# Design review: a nanobody against a cyclic nucleotide-binding domain protein

The target was a cyclic nucleotide-binding domain-containing protein from candidate-phylum bacteria. The site comprised a largely hydrophobic helical surface and an adjoining acidic loop. All structures and binding changes described here were computed rather than measured.

Target sequence: MLRRRINNKNKMIQILKNIPFFSTLSDQDLQVIAEKVTMEYYPASYTLFNEGDPGDIMYIIKTGSAEVVRNNAIVATLGAGDFFGEMALVSDEPRNATLKITAEMEVLTLKKEDFRHLLETNANIASMVSYEVVKRVNEND

Starting nanobody: DVQLVESGGGLVQPGGSLRLSCAASESITSGDSWAWYRQGPGEQRELVAVILIFGTTNYADSVKGRFTISRDNAKNMVYLLMSNLRPEDTAVYYCNRLLGGPWGQGTQVTVSS

Co-folded model of the target and the binder:
Amino acid sequence: MLRRRINNKNKMIQILKNIPFFSTLSDQDLQVIAEKVTMEYYPASYTLFNEGDPGDIMYIIKTGSAEVVRNNAIVATLGAGDFFGEMALVSDEPRNATLKITAEMEVLTLKKEDFRHLLETNANIASMVSYEVVKRVNEND
Amino acid sequence: DVQLVESGGGLVQPGGSLRLSCAASESITSGDSWAWYRQGPGEQRELVAVILIFGTTNYADSVKGRFTISRDNAKNMVYLLMSNLRPEDTAVYYCNRLLGGPWGQGTQVTVSS
């Protein structure tokens, strides 16, 4: 029992470290973010959101798979460990693609509202996340 | 669509200061993040400053400590205070939402050596 709790905690922190916005955060700071993450389940064939929908949730795929559809064409496939919608946490723009679930999905979710409150109360996390935003935008070349 | 008008550029000596302004045609909401970008001759556009939807700011390493981004939601304005300017800061400066829509014409900043 104790070993399972430690492994689950370390597994969540490790998953969060793979997210570019969080990649430079300490384990202590990642634990604060983990407290705002919830687990959701979606069946195959479910459409999670459509191109043009308001975007206010970041998703991290724990299990399952999805197709990213833009302009009626599949432009990517996502599986376990992949994430999408991280920029929804810091911007007010609509989804630029439709996400269709192709295999039953367990997904971790982080809402913009919860993230906003976290950053308002954690100046170090806010500073490091905002720095990663600057780097990410400039590296998109 | 939001229209963006940048102003406040000009010719300035090294070490000088300028304050750029960005007027948005619609209300700026707390639900959006804004940024200043610049493009020097023959260079790609780069982000130099960001202000996130909840007010946190950050900067490219090349301007950190010299530039300050701010906004006034009541006036639909975003600002860039530039101090201790260097010749390498010479560029056309643009504002936009963090993940961008249509660009304005920008405002030219020239730092003469």
């Amino acid at each position: 029992m104790l070993r399972r709790r430690i492994n689950n905690k370390n597994k969540m922190i490790q998953i969060l470290k793979n997210i570019p916005f969080f990649s430079t955060l300490s384990d202590q700071d990642l634990q604060v973010i983990a407290e705002k993450v919830t687990m959701e389940y979606y069946p195959a064939s479910y459409t999670l959101f459509n191109e043009g929908d308001p975007g206010d949730i970041m998703y991290i795929i724990k299990t399952g798979s999805a197709e990213v559809v833009r302009n009626n064409a599949i432009v990517a496939t996502l599986g376990a460990g992949d994430f999408f919608g991280e920029m929804a946490l810091v911007s007010d723009e609509p989804r630029n693609a439709t996400l269709k679930i192709t295999a039953e999905m367990e997904v971790l979710t982080l809402k913009k509202e919860d993230f906003r409150h976290l950053l308002e109360t954690n100046a170090n996390i806010a500073s490091m996340v905002s720095y990663e935003v600057v780097k990410r935008v400039n590296e998109n070349d | 669509d939001v229209q963006l008008v940048e102003s406040g550029g000009g010719l300035v000596q090294p070490g000088g200061s300028l304050r750029l302004s960005c007027a948005a045609s619609e209300s700026i909401t707390s639900g959006d993040s804004w940024a200043w970008y610049r493009q020097g001759p023959g260079e790609q556009r780069e982000l130099v400053a960001v202000i996130l939807i909840f007010g946190t700011t950050n900067y490219a390493d090349s301007v950190k400590g010299r530039f300050t981004i701010s906004r006034d939601n009541a006036k639909n304005m975003v600002y860039l205070l530039m101090s201790n300017l260097r010749p390498e800061d010479t560029a056309v400066y643009y504002c936009n939402r963090l993940l961008g829509g249509p660009w304005g014409q920008g405002t030219q900043v020239t730092v003469s050596s």

Numbering runs sequentially along each chain, not by an antibody scheme. Initially, the binder's CDR2 and nearby framework lay along the target's helices from K112 to N138, while CDR1 and CDR3 met the stretch from M87 to D92.

## CDR1 and the flanks of CDR2

In trial 1, the prediction was that taking on S33M would cost the binder much of its binding. In CDR1, S33 had hydrogen-bonded to the backbone of target V90, whereas the variant could not be placed reliably. Methionine lacks the hydroxyl and was probably too bulky for so close an approach.

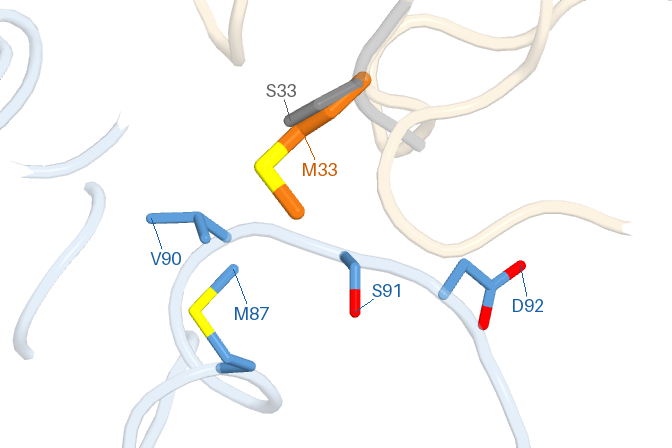
S33M is overlaid on the earlier pose, with the old side chain gray, the new one orange, and target M87, V90, S91 and D92 blue. Dashes in these pictures mark polar contacts in a single prediction; the text follows the consensus of the predictions, so the two can differ.

Bearing G31E in trial 2, the binder was predicted to bind about as strongly as before. G31 in CDR1 had only grazed target S91, D92, K112 and R116, and glutamate grazed D92 alone. Little seemed to be at stake, and the starting design remained the current lead.

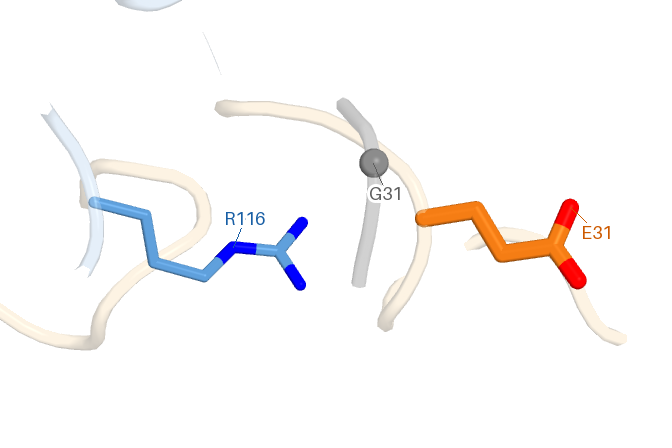
G31E is shown with target R116.

V50M/T57Q, in trial 3, rendered the binder far less potent in the model. Within CDR2, V50 had rested on target V134, while T57 only brushed target S130. No dependable pose emerged. Methionine may have overfilled a snug hydrophobic contact, but neither substitution was tested alone.

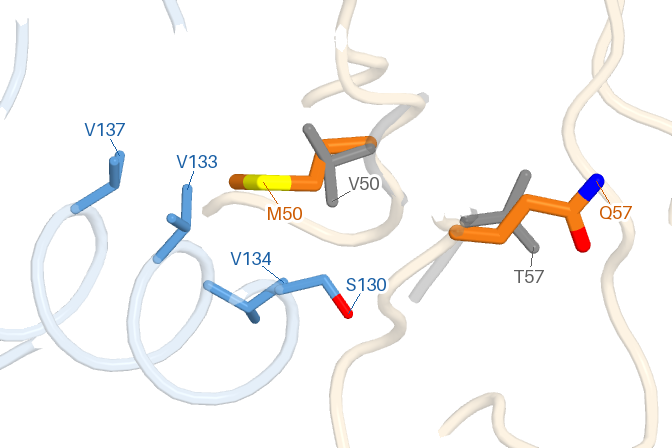
V50M/T57Q is overlaid on the earlier pose beside target S130, V133, V134 and V137.

Trial 4 set D32T/T56P against the current lead, and the variant was predicted to bind more weakly. Binder D32 had hydrogen-bonded to the backbone of target D92 despite their like charges, and binder T56 had touched target A126. The variant's placement was uncertain. Losing that bond or constraining CDR2 with proline could each have contributed.

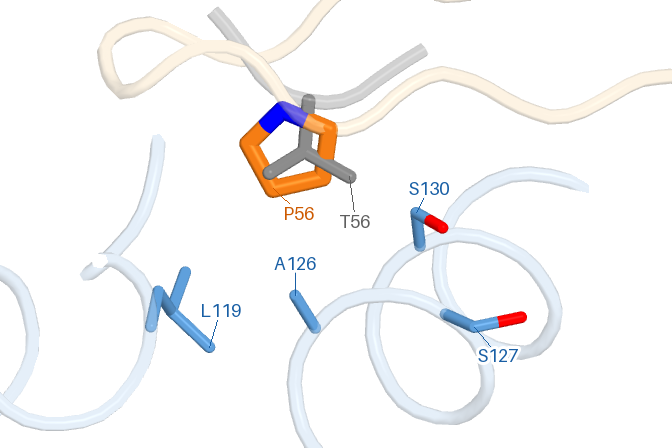
T56P is shown with target L119, A126, S127 and S130.

Were the binder to adopt D32S/L52Y, trial 5 predicted, a large loss of binding would follow. L52 in CDR2 had nestled against target V90 and S130, and the variant found no convincing pose. Tyrosine may have been too large there, although the backbone bond made by binder D32 was also at risk.

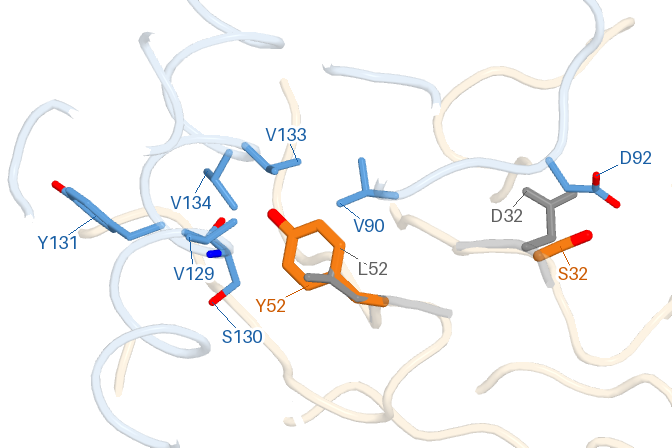
D32S/L52Y is overlaid on the earlier pose near target V90, D92, S130 and their neighbors.

## The CDR loops around the acidic loop and helices

Carrying I53L/G100R in trial 6, the binder was predicted to bind more strongly. In CDR2, position 53 exchanged its contact with target K112 for one with R116. In CDR3, where G100 had made no lasting contact, arginine hydrogen-bonded to the backbone of target D92 and lay against E93 and P94, plausibly suiting that acidic loop.

Binder G31 also gained a backbone hydrogen bond to target R116. Binder D32 and N58 lost their bonds to the target backbone, and L52 left target V90. The two substitutions shared the credit and entered the current lead.

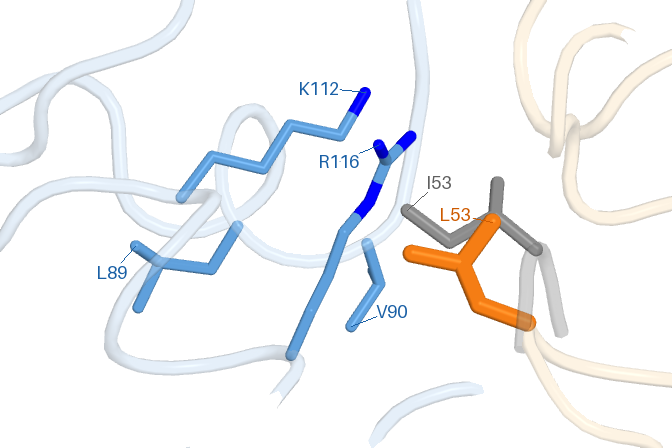
I53L is shown with target L89, V90, K112 and R116.

In trial 7, L53I/L98T left the binder with far lower predicted affinity. Binder L53 had contacted target R116, and L98 in CDR3 had covered target S91 and V133. The variant had no reliable placement. Threonine probably offered too little hydrophobic surface, though the reversion at 53 may also have mattered.

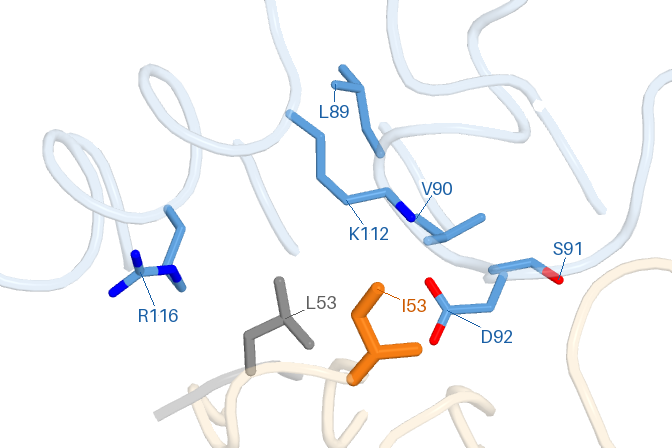
L53I is shown with target V90, K112, R116 and nearby residues.

Against the current lead, the S30G/S33G variant of trial 8 was computed to bind far more weakly. In CDR1, S30 had no consistent partner, but S33 had bonded to the backbone of target V90. No clear pose resulted. Glycines may have loosened the loop, and the loss with both methionine and glycine at 33 suggested that its hydroxyl mattered.

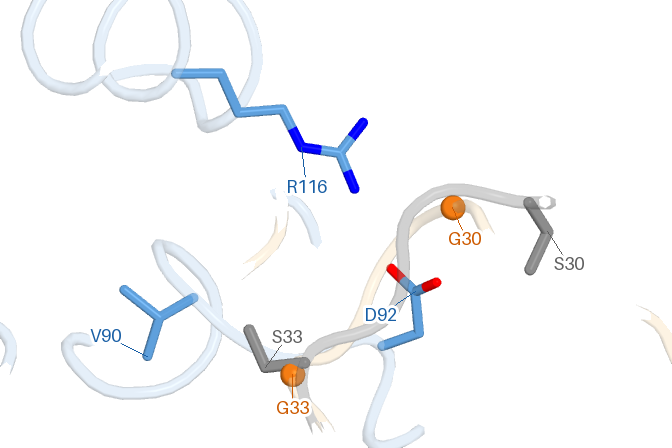
S30G/S33G is overlaid on the earlier pose with target V90, D92 and R116.

Trial 9 predicted that taking on L99Y/G101T in CDR3 would improve binding. Y99 kept leucine's contacts with target M87 and V137, perhaps covering them better with its broad ring, while position 101 had no stable contact before or after. Binder R100 gained a salt bridge to target E93, and binder L53 and F54 reached target V90 and L119, respectively.

Binder D32 no longer sat near the like charge of target D92, although G31 lost its bond to target R116 and N58 its contact with target Y131. Both substitutions were carried forward, their separate effects unknown.

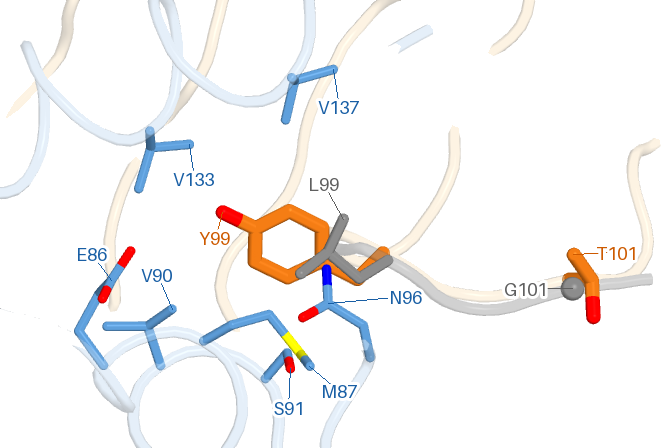
L99Y/G101T is shown with target M87, N96, V137 and surrounding residues.

## CDR2 on the helical surface

With F54R/T56N in trial 10, the binder's modelled binding was far weaker. Binder F54 had lain across target R116, L119 and E120, and T56 against target A126. The variant could not be positioned with confidence. Arginine may have sacrificed aromatic packing while bringing a positive charge near target R116, and asparagine may have suited the small nonpolar contact poorly.

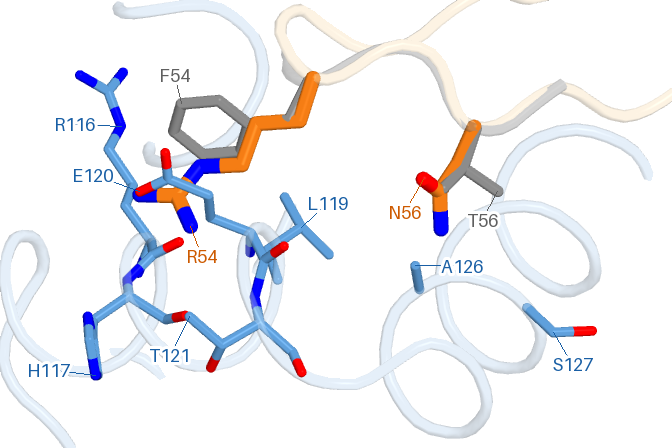
F54R/T56N is overlaid on the earlier pose near target R116, L119, E120 and A126.

T56A, in trial 11, made the binder more potent in the prediction. Alanine kept the contact with target A126, and binder N58 regained its packing against target Y131. A methyl group apparently sufficed and may have let CDR2 settle more comfortably. This variant became the current lead.

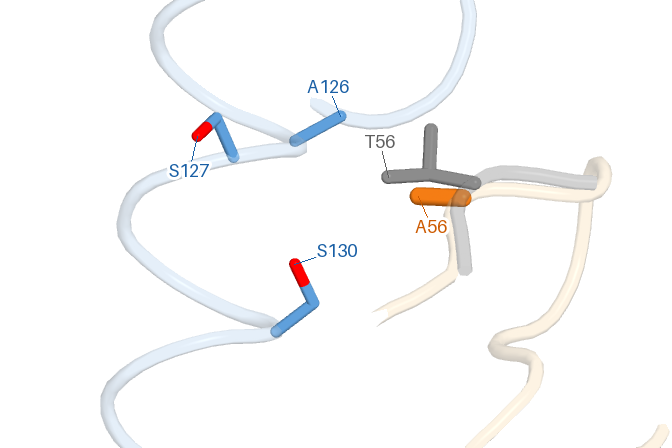
T56A is shown with target A126, S127 and S130.

## CDR1 at the rim of the site

Compared with the current lead, D32T/Y99L in trial 12 was predicted to bind far more weakly. By then binder D32 had no persistent target contact, while Y99 lay on target M87 and V137. No trustworthy pose was found. Losing the ring was a possible cause, but the pair could not establish that.

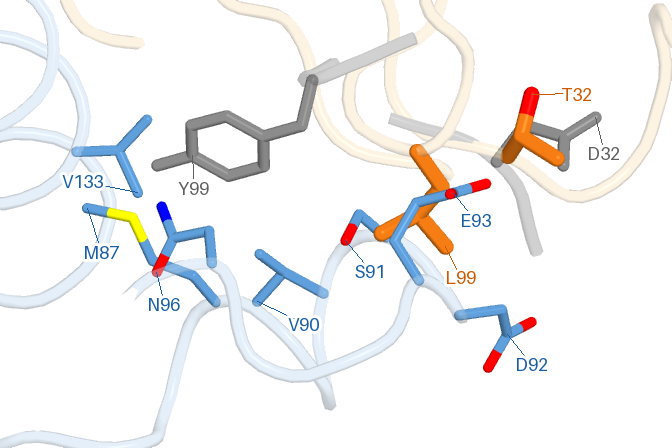
D32T/Y99L is overlaid on the earlier pose near target M87, D92, N96 and their neighbors.

Were the binder to take on D32T alone, trial 13 predicted, binding would fall sharply. Where aspartate had lacked a steady partner, threonine skimmed target V90, S91 and D92, and binder L53 lost a contact with target L119. These small shifts did not readily explain so large a loss, but the result meant that trial 12 could not be blamed simply on Y99L.

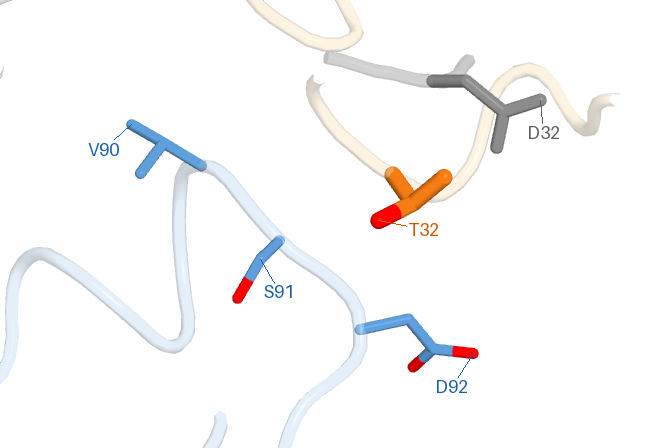
D32T is shown with target V90, S91 and D92.

Bearing G31E/D32T in trial 14, the binder was predicted to bind more strongly. E31, like glycine, only brushed target D92, and position 32 still had no regular partner. The gains lay elsewhere: binder L52 returned to target V90, and R97 in CDR3 formed a salt bridge with target D92 and a hydrogen bond to the backbone of target S91.

G31E had been neutral in the starting design, yet here it turned the unfavorable D32T into a gain. The two probably acted together on the arrangement of the loops, and both entered the current lead.

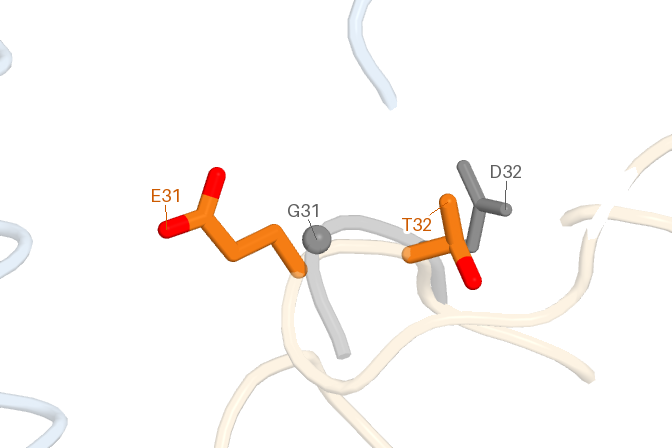
G31E/D32T is shown with no target residue close enough to be drawn.

## The hydrophobic center and the CDR3 edge

In trial 15, L52F/R100G rendered the binder far less potent in the model. Binder L52 had contacted target V90, V129 and S130, and phenylalanine traded V129 for V133. Glycine at 100 gave up the salt bridge and scarcely reached target E93.

Binder V50, L53 and F54 lost contacts with target V134, L119 and R116, respectively. New contacts from binder T32 to target D92 and from F54 to target A126 did not compensate. The larger ring may have displaced CDR2, but its effect could not be separated from the lost charge.

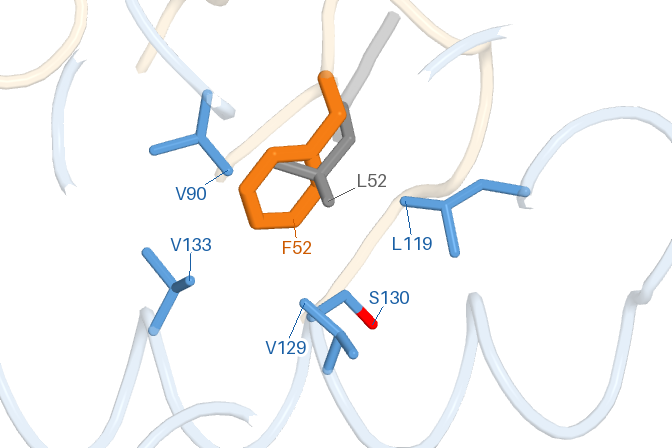
L52F is shown with target V90, L119, V129, S130 and V133.

## The whole interface

The best design came from trial 14. It carried G31E/D32T/I53L/T56A/L99Y/G100R/G101T and was predicted to bind far better than the start, with a confidently modelled interface.

Final sequence: DVQLVESGGGLVQPGGSLRLSCAASESITSETSWAWYRQGPGEQRELVAVILLFGATNYADSVKGRFTISRDNAKNMVYLLMSNLRPEDTAVYYCNRLYRTPWGQGTQVTVSS

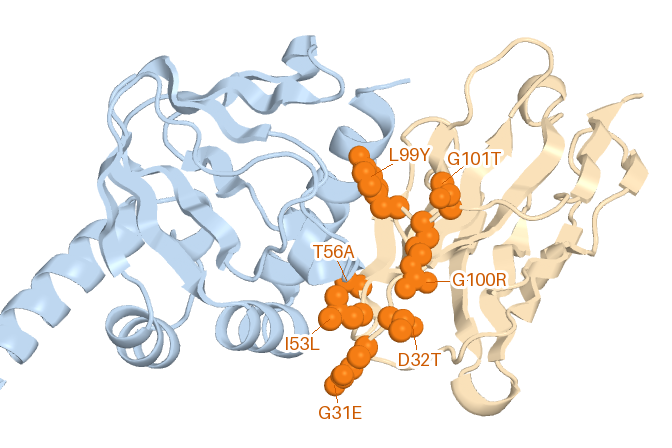
The final complex is shown with the target pale blue, the binder pale orange, and side chains that differ from the start as orange spheres.

On the target's helices, the predictions favored medium-sized aliphatic side chains: binder L47 and V50 on target V134, L52 and L53 around target V90, and L98 on target V133. Beside these sat aromatic F54 against target L119, small A56 against target A126, and N58 hydrogen-bonded to target S130.

At the acidic loop, they favored positive charge, with binder R97 and R100 paired to target D92 and E93. Binder S33 supplied a small hydrogen-bonding side chain for the target V90 backbone. Binder Y99 combined packing on target M87 and V137 with hydrogen bonds to target R70 and N96 in the final model.

The predictions disfavored replacing binder S33 or introducing T32 without E31. On the less certain evidence of paired substitutions, they also argued against larger side chains at 50 and 52, polar or charged ones at 54 and 98, and removing the arginine at 100.